# Binding an exposed strand on UPF0102 protein SAMN04489752_1700

An exposed β-strand offers backbone hydrogen bonds to a partner, but water already satisfies those groups, so a binder must also complement the side chains nearby. On UPF0102 protein SAMN04489752_1700, these mix aromatic rings, aliphatic groups and charges. Our 65-residue minibinder meets them with a helix, a strand and the loop between.

Target: MGRIRTPGRTRTAGRTRTGNNTRTAKGLRKQALGNRGEDLAAEFLEDAGLVVLERNFRCARGELDIIARDGDTAVFVEVKTRRTAMLGSPLEAVTRTKLVRIRTLAGIWLSGQDEYFPSTRIDALGILMEPRVQYFHCPNIQVDS

Starting binder: MSIEENEELLLEESIEQTKENALMLGFDATVFYDEPDGYKRVIIIRLNKKTKEFKVTVRRVPIKR

Co-folded model of the target and the binder:
Amino acid sequence: MGRIRTPGRTRTAGRTRTGNNTRTAKGLRKQALGNRGEDLAAEFLEDAGLVVLERNFRCARGELDIIARDGDTAVFVEVKTRRTAMLGSPLEAVTRTKLVRIRTLAGIWLSGQDEYFPSTRIDALGILMEPRVQYFHCPNIQVDS
Amino acid sequence: MSIEENEELLLEESIEQTKENALMLGFDATVFYDEPDGYKRVIIIRLNKKTKEFKVTVRRVPIKR
């Protein structure tokens, strides 16, 4: 699992001005959508009363989108953004395999903190941008919990 | 399509999509979006894991300024 997780970032045929493994115009537009979605997600979580601790945590094993706290609970938020509903639910991409990966990354982040968090949870936050911004918040997503 | 028809369609689509996601993933979900009249729509879907039934609560709250 050495692949950096980015929305819509995939192998691409577009090898452009910089090299064969760099960004295309399409890739830049998908990155901008993801950046806008993450900004909206941070605002949404703060409006809901959480405190955002860190965004875009990266380590050798991957990355976490947003890390927040809800009281003494560390909340690891997976953010998925789609432009329209015609592309399907933004939450369709949240799978068991991905939850296991997020849990692993959460453990790595926690081990680096001076503060102890008595509890943790994983949330999914889906965002549709058009025709208007919709937030699909699934707190405490765990299969078989 | 009128504004009212668009809002009804969006509401129904949001509810059905959220039920499907909640059932697939086995957890509760809440949907939020702004409505044109200065209110926010809040749709709360809770899954009873024992009965497999949904409790759907639909509310509107004023958007803070």
């Amino acid at each position: 699992m050495g692949r950096i997780r980015t929305p819509g970032r995939t192998r691409t045929a577009g090898r452009t001005r910089t090299g064969n493994n760099t960004r295309t115009a399409k890739g830049l537009r998908k990155q901008a959508l993801g950046n806008r979605g993450e900004d909206l997600a941070a605002e949404f979580l703060e409006d809901a009363g959480l405190v955002v601790l860190e965004r875009n945590f990266r380590c050798a094993r991957g990355e976490l989108d947003i890390i927040a706290r809800d009281g003494d609970t560390a909340v690891f938020v997976e953010v998925k953004t789609r432009r329209t509903a015609m592309l399907g639910s933004p939450l369709e991409a949240v799978t068991r395999t991905k939850l296991v990966r997020i849990r692993t990354l959460a453990g790595i982040w926690l081990s680096g903190q001076d503060e102890y968090f008595p509890s943790t949870r994983i949330d999914a936050l889906g965002i549709l941008m058009e025709p208007r911004v919709q937030y699909f918040h699934c707190p405490n997503i765990q299969v078989d919990s | 399509m009128s504004i009212e028809e668009n809002e009804e369609l969006l509401l129904e689509e949001s509810i059905e999509q959220t039920k499907e996601n909640a059932l697939m993933l086995g957890f509760d979900a809440t949907v939020f979006y702004d409505e044109p009249d200065g209110y926010k729509r809040v749709i709360i879907i809770r899954l009873n894991k024992k009965t497999k039934e949904f409790k759907v609560t639909v509310r509107r709250v004023p958007i803070k300024r």

The structures here are modeled, so read every effect on binding as a prediction rather than a measurement. Each trial modifies the reference, meaning the best design so far, and is compared with it. Substitutions always belong to the binder, and target residues are labeled as such.

## The arginine and the paired strand

Trial 1 is E7K, on a helix glutamate that forms a salt bridge with target R132. The change is predicted to hurt binding. The variant cannot be placed confidently on the target, but repulsion between lysine and arginine is a plausible cause.

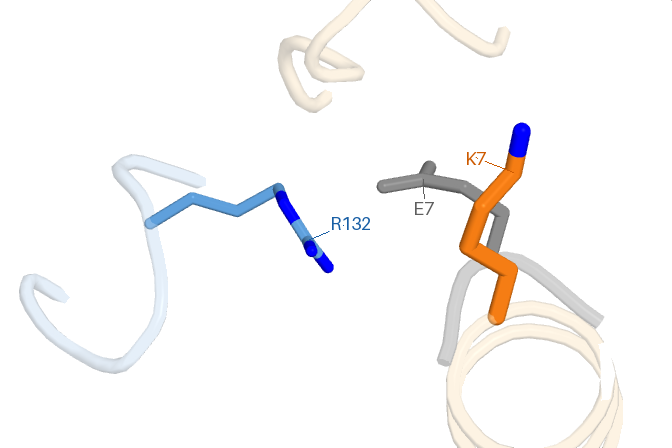
E7K beside target R132, with the old side chain gray, the new one orange and target residues blue. Here and below, any dashes link polar atoms that lie close in one sampled model; the description keeps to bonds found in a majority of the models.

Trial 2, V31W, alters a strand valine lying against target F136. Computed affinity turns out lower. No reliable bound arrangement emerges; the indole may be too large for the space that valine occupies.

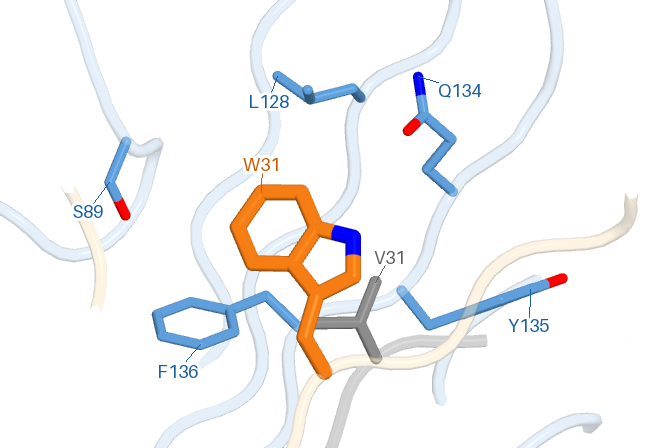
V31W among target S89, L128, Q134, Y135 and F136.

Trial 3 is P36Q, at a loop proline that only grazes target R132. The binder bearing it is expected to engage the target less tightly than the reference does. Its placement is uncertain, and so faint a contact explains little. Proline may instead help by restraining the backbone beyond the strand.

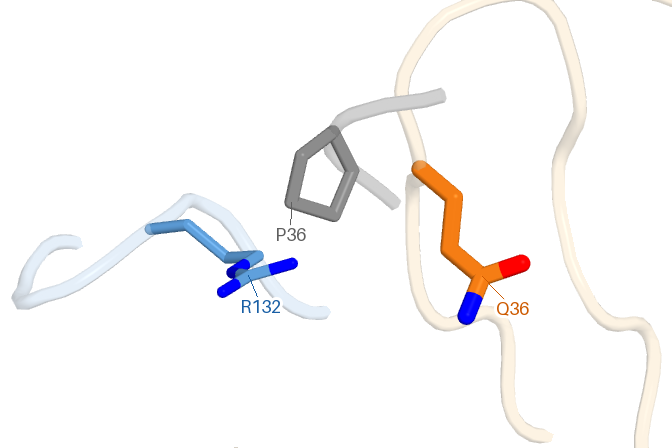
P36Q overlaid on the reference pose, near target R132.

Trial 4 is F32V. The phenylalanine rests against target F44 and Y135 and pairs its backbone with the latter. Grafting F32V onto the reference improves its predicted grip. Valine keeps these contacts, while binder Q17 gains a hydrogen bond to target S89 and contact with target F136, and binder N21 reaches target L91. A smaller, strand-favoring residue may let the helix settle better. F32V is carried forward.

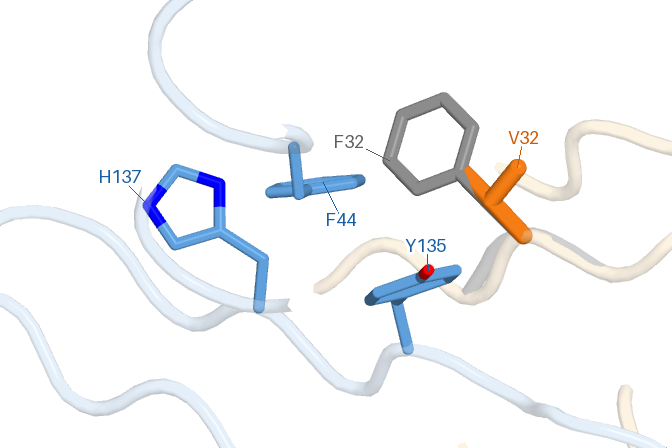
F32V with target F44, Y135 and H137.

## Along the helix

Trial 5, E7K+S14A, replaces both the salt bridge partner of target R132 and a serine hydrogen-bonded to target Q134. Were the binder to take on both, the expected result would be a large loss of binding. The model finds no convincing complex. Losing both polar links could unseat the helix, though the share due to S14A is unknown.

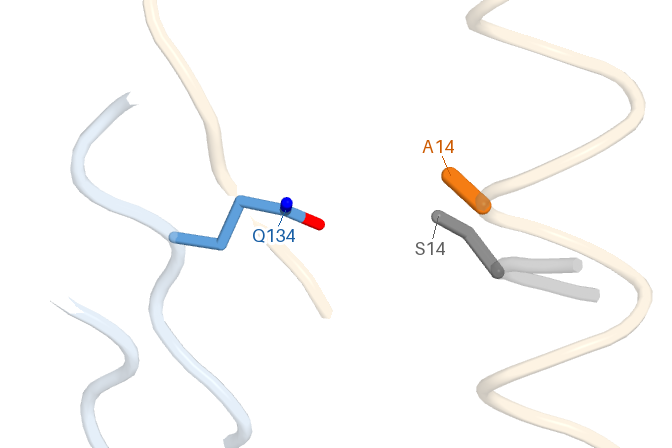
S14A beside target Q134.

Trial 6, E7V, exchanges the glutamate paired with target R132 for an uncharged, branched residue. Following it, the binder is predicted to bind much more weakly. Valine makes no lasting contact, the binder shifts, its Q17 loses the hydrogen bond to target S89, and its M24 leaves target L91 and E92. In this reference, the salt bridge seems to help position the helix.

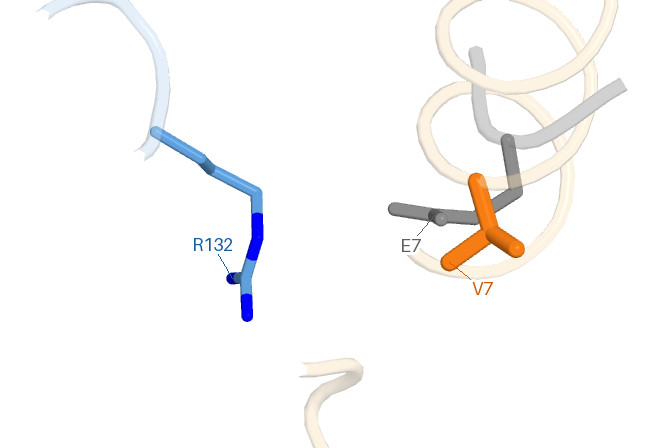
E7V beside target R132.

Trial 7 is L25F. This leucine near the helix's end nestles among target L91, V94, C138 and I141, with a backbone hydrogen bond to target Q142. The change is roughly neutral for modeled binding. Phenylalanine keeps the hydrophobic partners and adds target A124 but loses the hydrogen bond, perhaps an even trade. Leucine stays.

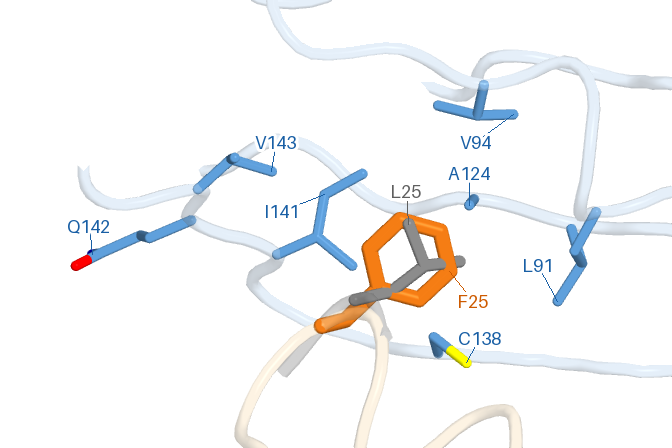
L25F among target L91, V94, A124, C138, I141 and Q142.

Trial 8 is T18G+D28N. The helix threonine has no stable target partner, and the loop aspartate leans on target P139. Predicted affinity turns out much higher. Glycine likewise has no partner and asparagine touches the same proline, so the contacts do not explain the gain. Removing bulk or charge might help, but neither substitution can be credited alone. Both join the reference.

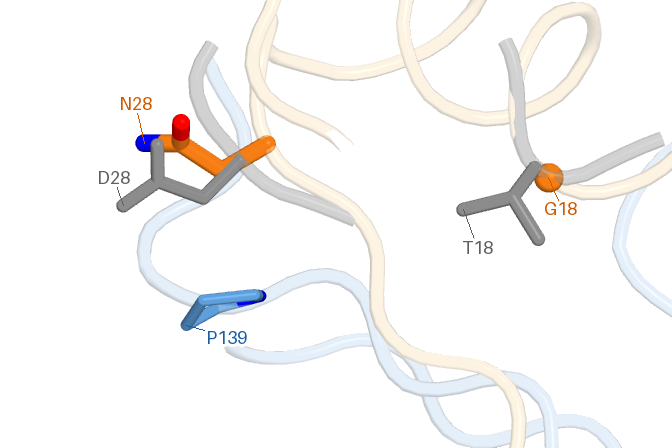
D28N and T18G, shown with target P139.

Trial 9, Q17W, enlarges a helix residue that touches target S89 and F136. This binder is modeled to engage far less tightly than the reference. Tryptophan meets target A85, L128 and F136, while binder N28 loses target P139 and binder Y33 loses target R132. Accommodating the rigid ring probably disturbs the fit elsewhere.

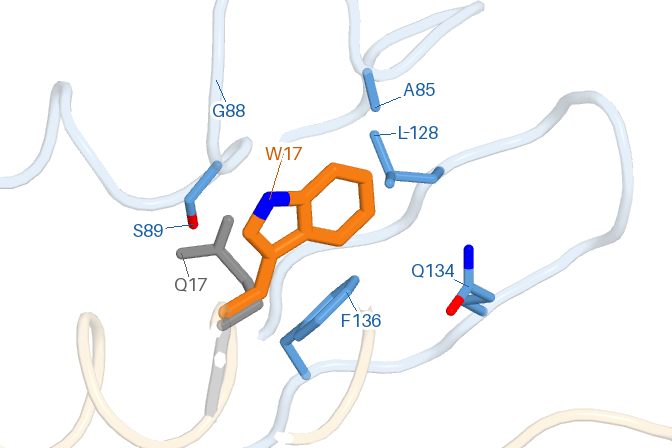
Q17W among target A85, S89, L128 and F136.

## The connecting loop and adjoining strand

Trial 10 is A29M+E35F, both on the strand. The alanine brushes target H137 and C138, and the glutamate brushes target R132. Grafting the pair onto the reference greatly loosens its computed grip. Methionine reaches target L91, F136 and C138, and binder F27 gains target C138 and I141, but the new phenylalanine finds no steady partner. Binder E7 loses its salt bridge, and binder L25 loses target I141 and Q142. New packing apparently displaces existing interactions, though either substitution could be responsible.

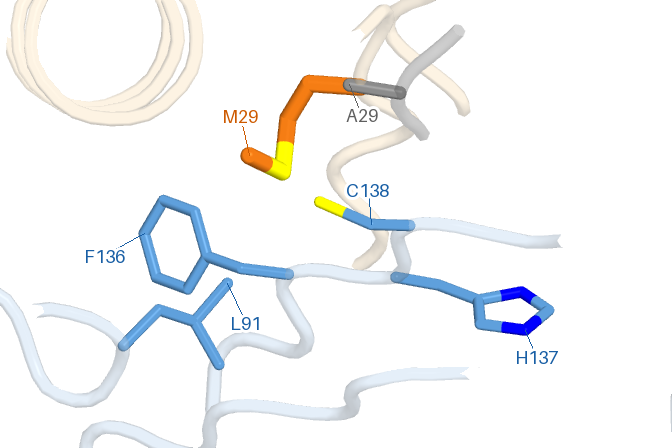
A29M among target L91, F136, H137 and C138.

Trial 11 is F27S. This loop phenylalanine touches target I141 in the starting design but has no consistent contact in the current reference. Were the binder to take on F27S, the predicted result would be an improvement in binding. Serine settles against target I141, although binder N28 loses target P139. A small side chain may fit this turn more easily. F27S is carried forward.

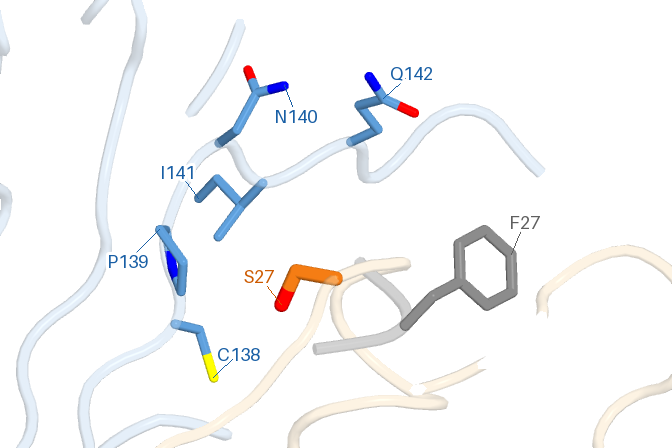
F27S alongside target C138, P139, N140, I141 and Q142.

Trial 12, S27A, removes the hydroxyl from the serine lying against target I141. The binder is expected to bind about as strongly as before. Alanine retains the contact, and a salt bridge appears between binder K40 and target D47. Small size seems to matter more here than the hydroxyl. Serine stays.

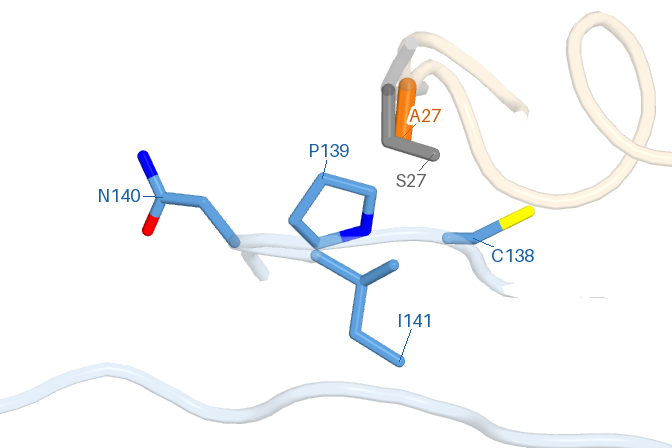
S27A alongside target C138, P139, N140 and I141.

## The helix face and its margins

Trial 13, N6D, adds a negative charge at a helix position with no regular target contact. The change is essentially neutral for predicted binding and is not kept. Aspartate also finds no partner, which probably explains why its charge matters little.

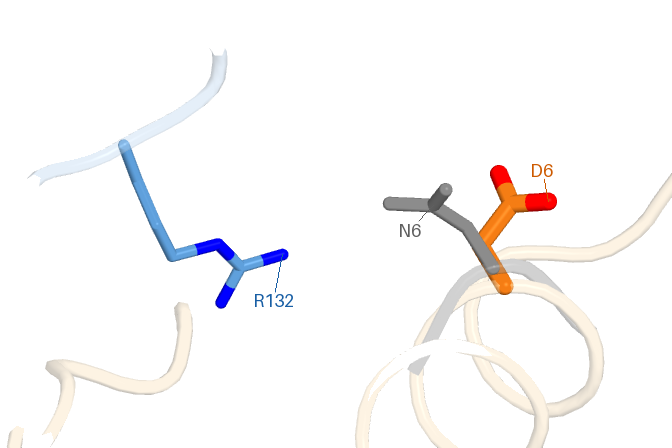
N6D, shown with target R132.

Trial 14 is G26N+A29V. The loop glycine skims target N140 and Q142, and the alanine skims target H137 and C138. Computed affinity turns out about unchanged. Valine contacts target F136 and C138, while asparagine holds no steady contact. Binder S27 trades target I141 for a hydrogen bond to the backbone of target P139, and binder Y33 loses target R132. Gains and losses may cancel, and the reference stands.

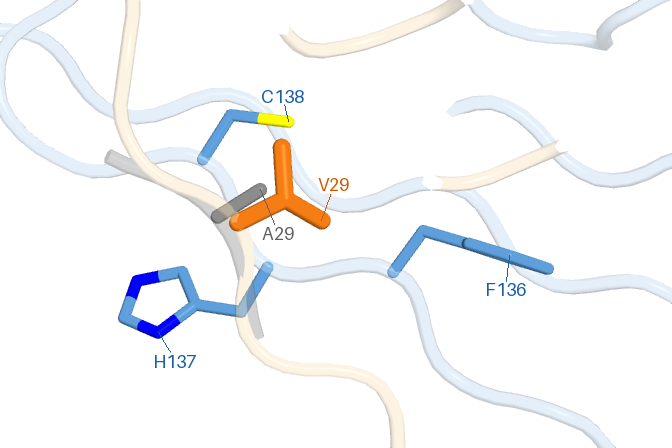
A29V with target F136, H137 and C138.

Trial 15, N21Y+A29V, changes the same lightly engaged alanine along with a helix asparagine that hydrogen-bonds to target S89 and touches target L91. This binder is predicted to engage about as tightly as the reference. Tyrosine lies against target L91 and F136, and valine against target F136 and C138. The hydrogen bond disappears, binder Q17 leaves target S89, and binder Y33 leaves target R132. Added hydrophobic contact may merely repay these losses. Neither substitution is kept.

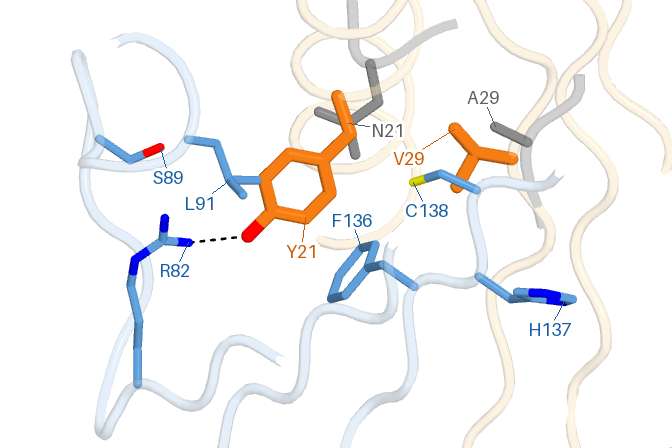
N21Y and A29V among target S89, L91, F136, H137 and C138.

Trial 16, E7T+G26L, replaces the glutamate bridging to target R132 and the glycine near target N140 and Q142. Grafting both onto the reference leaves its modeled grip much the same. Threonine has no stable partner, while leucine meets target Q142. The salt bridge is therefore not always essential: leucine may compensate, or this reference may tolerate its loss better. The pair is not adopted.

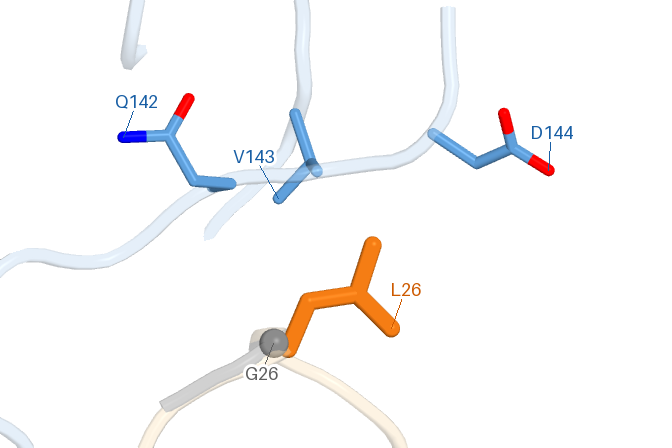
G26L beside target Q142, V143 and D144.

Trial 17, Q17R, changes the glutamine resting on target S89 and F136. The binder is predicted to bind about as strongly as before, so glutamine stays. Arginine contacts target L128 and F136, as tryptophan does in trial 9. Its flexibility may let it do so without disturbing the rest of the interface.

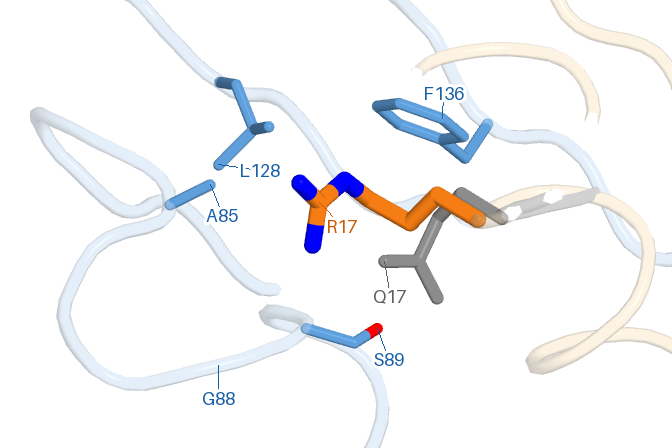
Q17R among target A85, G88, S89, L128 and F136.

## The whole interface

The best design carries T18G+F27S+D28N+F32V. It is predicted to bind far better than the start, and its interface is modeled with confidence.

Final binder: MSIEENEELLLEESIEQGKENALMLGSNATVVYDEPDGYKRVIIIRLNKKTKEFKVTVRRVPIKR

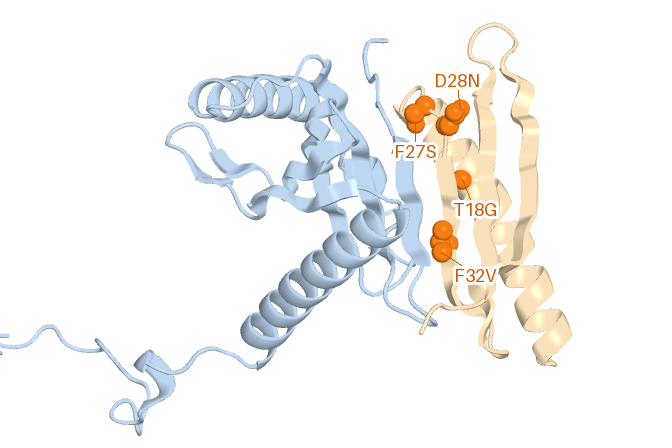
The final complex, with the target pale blue, the binder pale orange and side chains that differ from the start as orange spheres.

The predictions favor a binder strand whose backbone at positions 30, 32 and 34 hydrogen-bonds to target H137, Y135 and R132, respectively. Compact side chains suit it: valine is preferred over tryptophan at 31 and over phenylalanine at 32, with proline retained at 36.

On the binder helix, they favor a hydrophobic residue at 25, leucine or phenylalanine, for the patch around target L91, V94, C138 and I141. Binder E7, S14 and N21 supply polar links to target R132, Q134 and S89, although those from 7 and 21 can be traded away in some combinations. Binder position 17 suits flexible glutamine or arginine, and 27 suits small serine or alanine. Glycine at 18 and asparagine at 28 are supported as a pair.

The predictions argue against lysine or valine at binder position 7, tryptophan at 17 or 31, and A29M+E35F together. At this site, a larger side chain often makes more contact without improving predicted binding.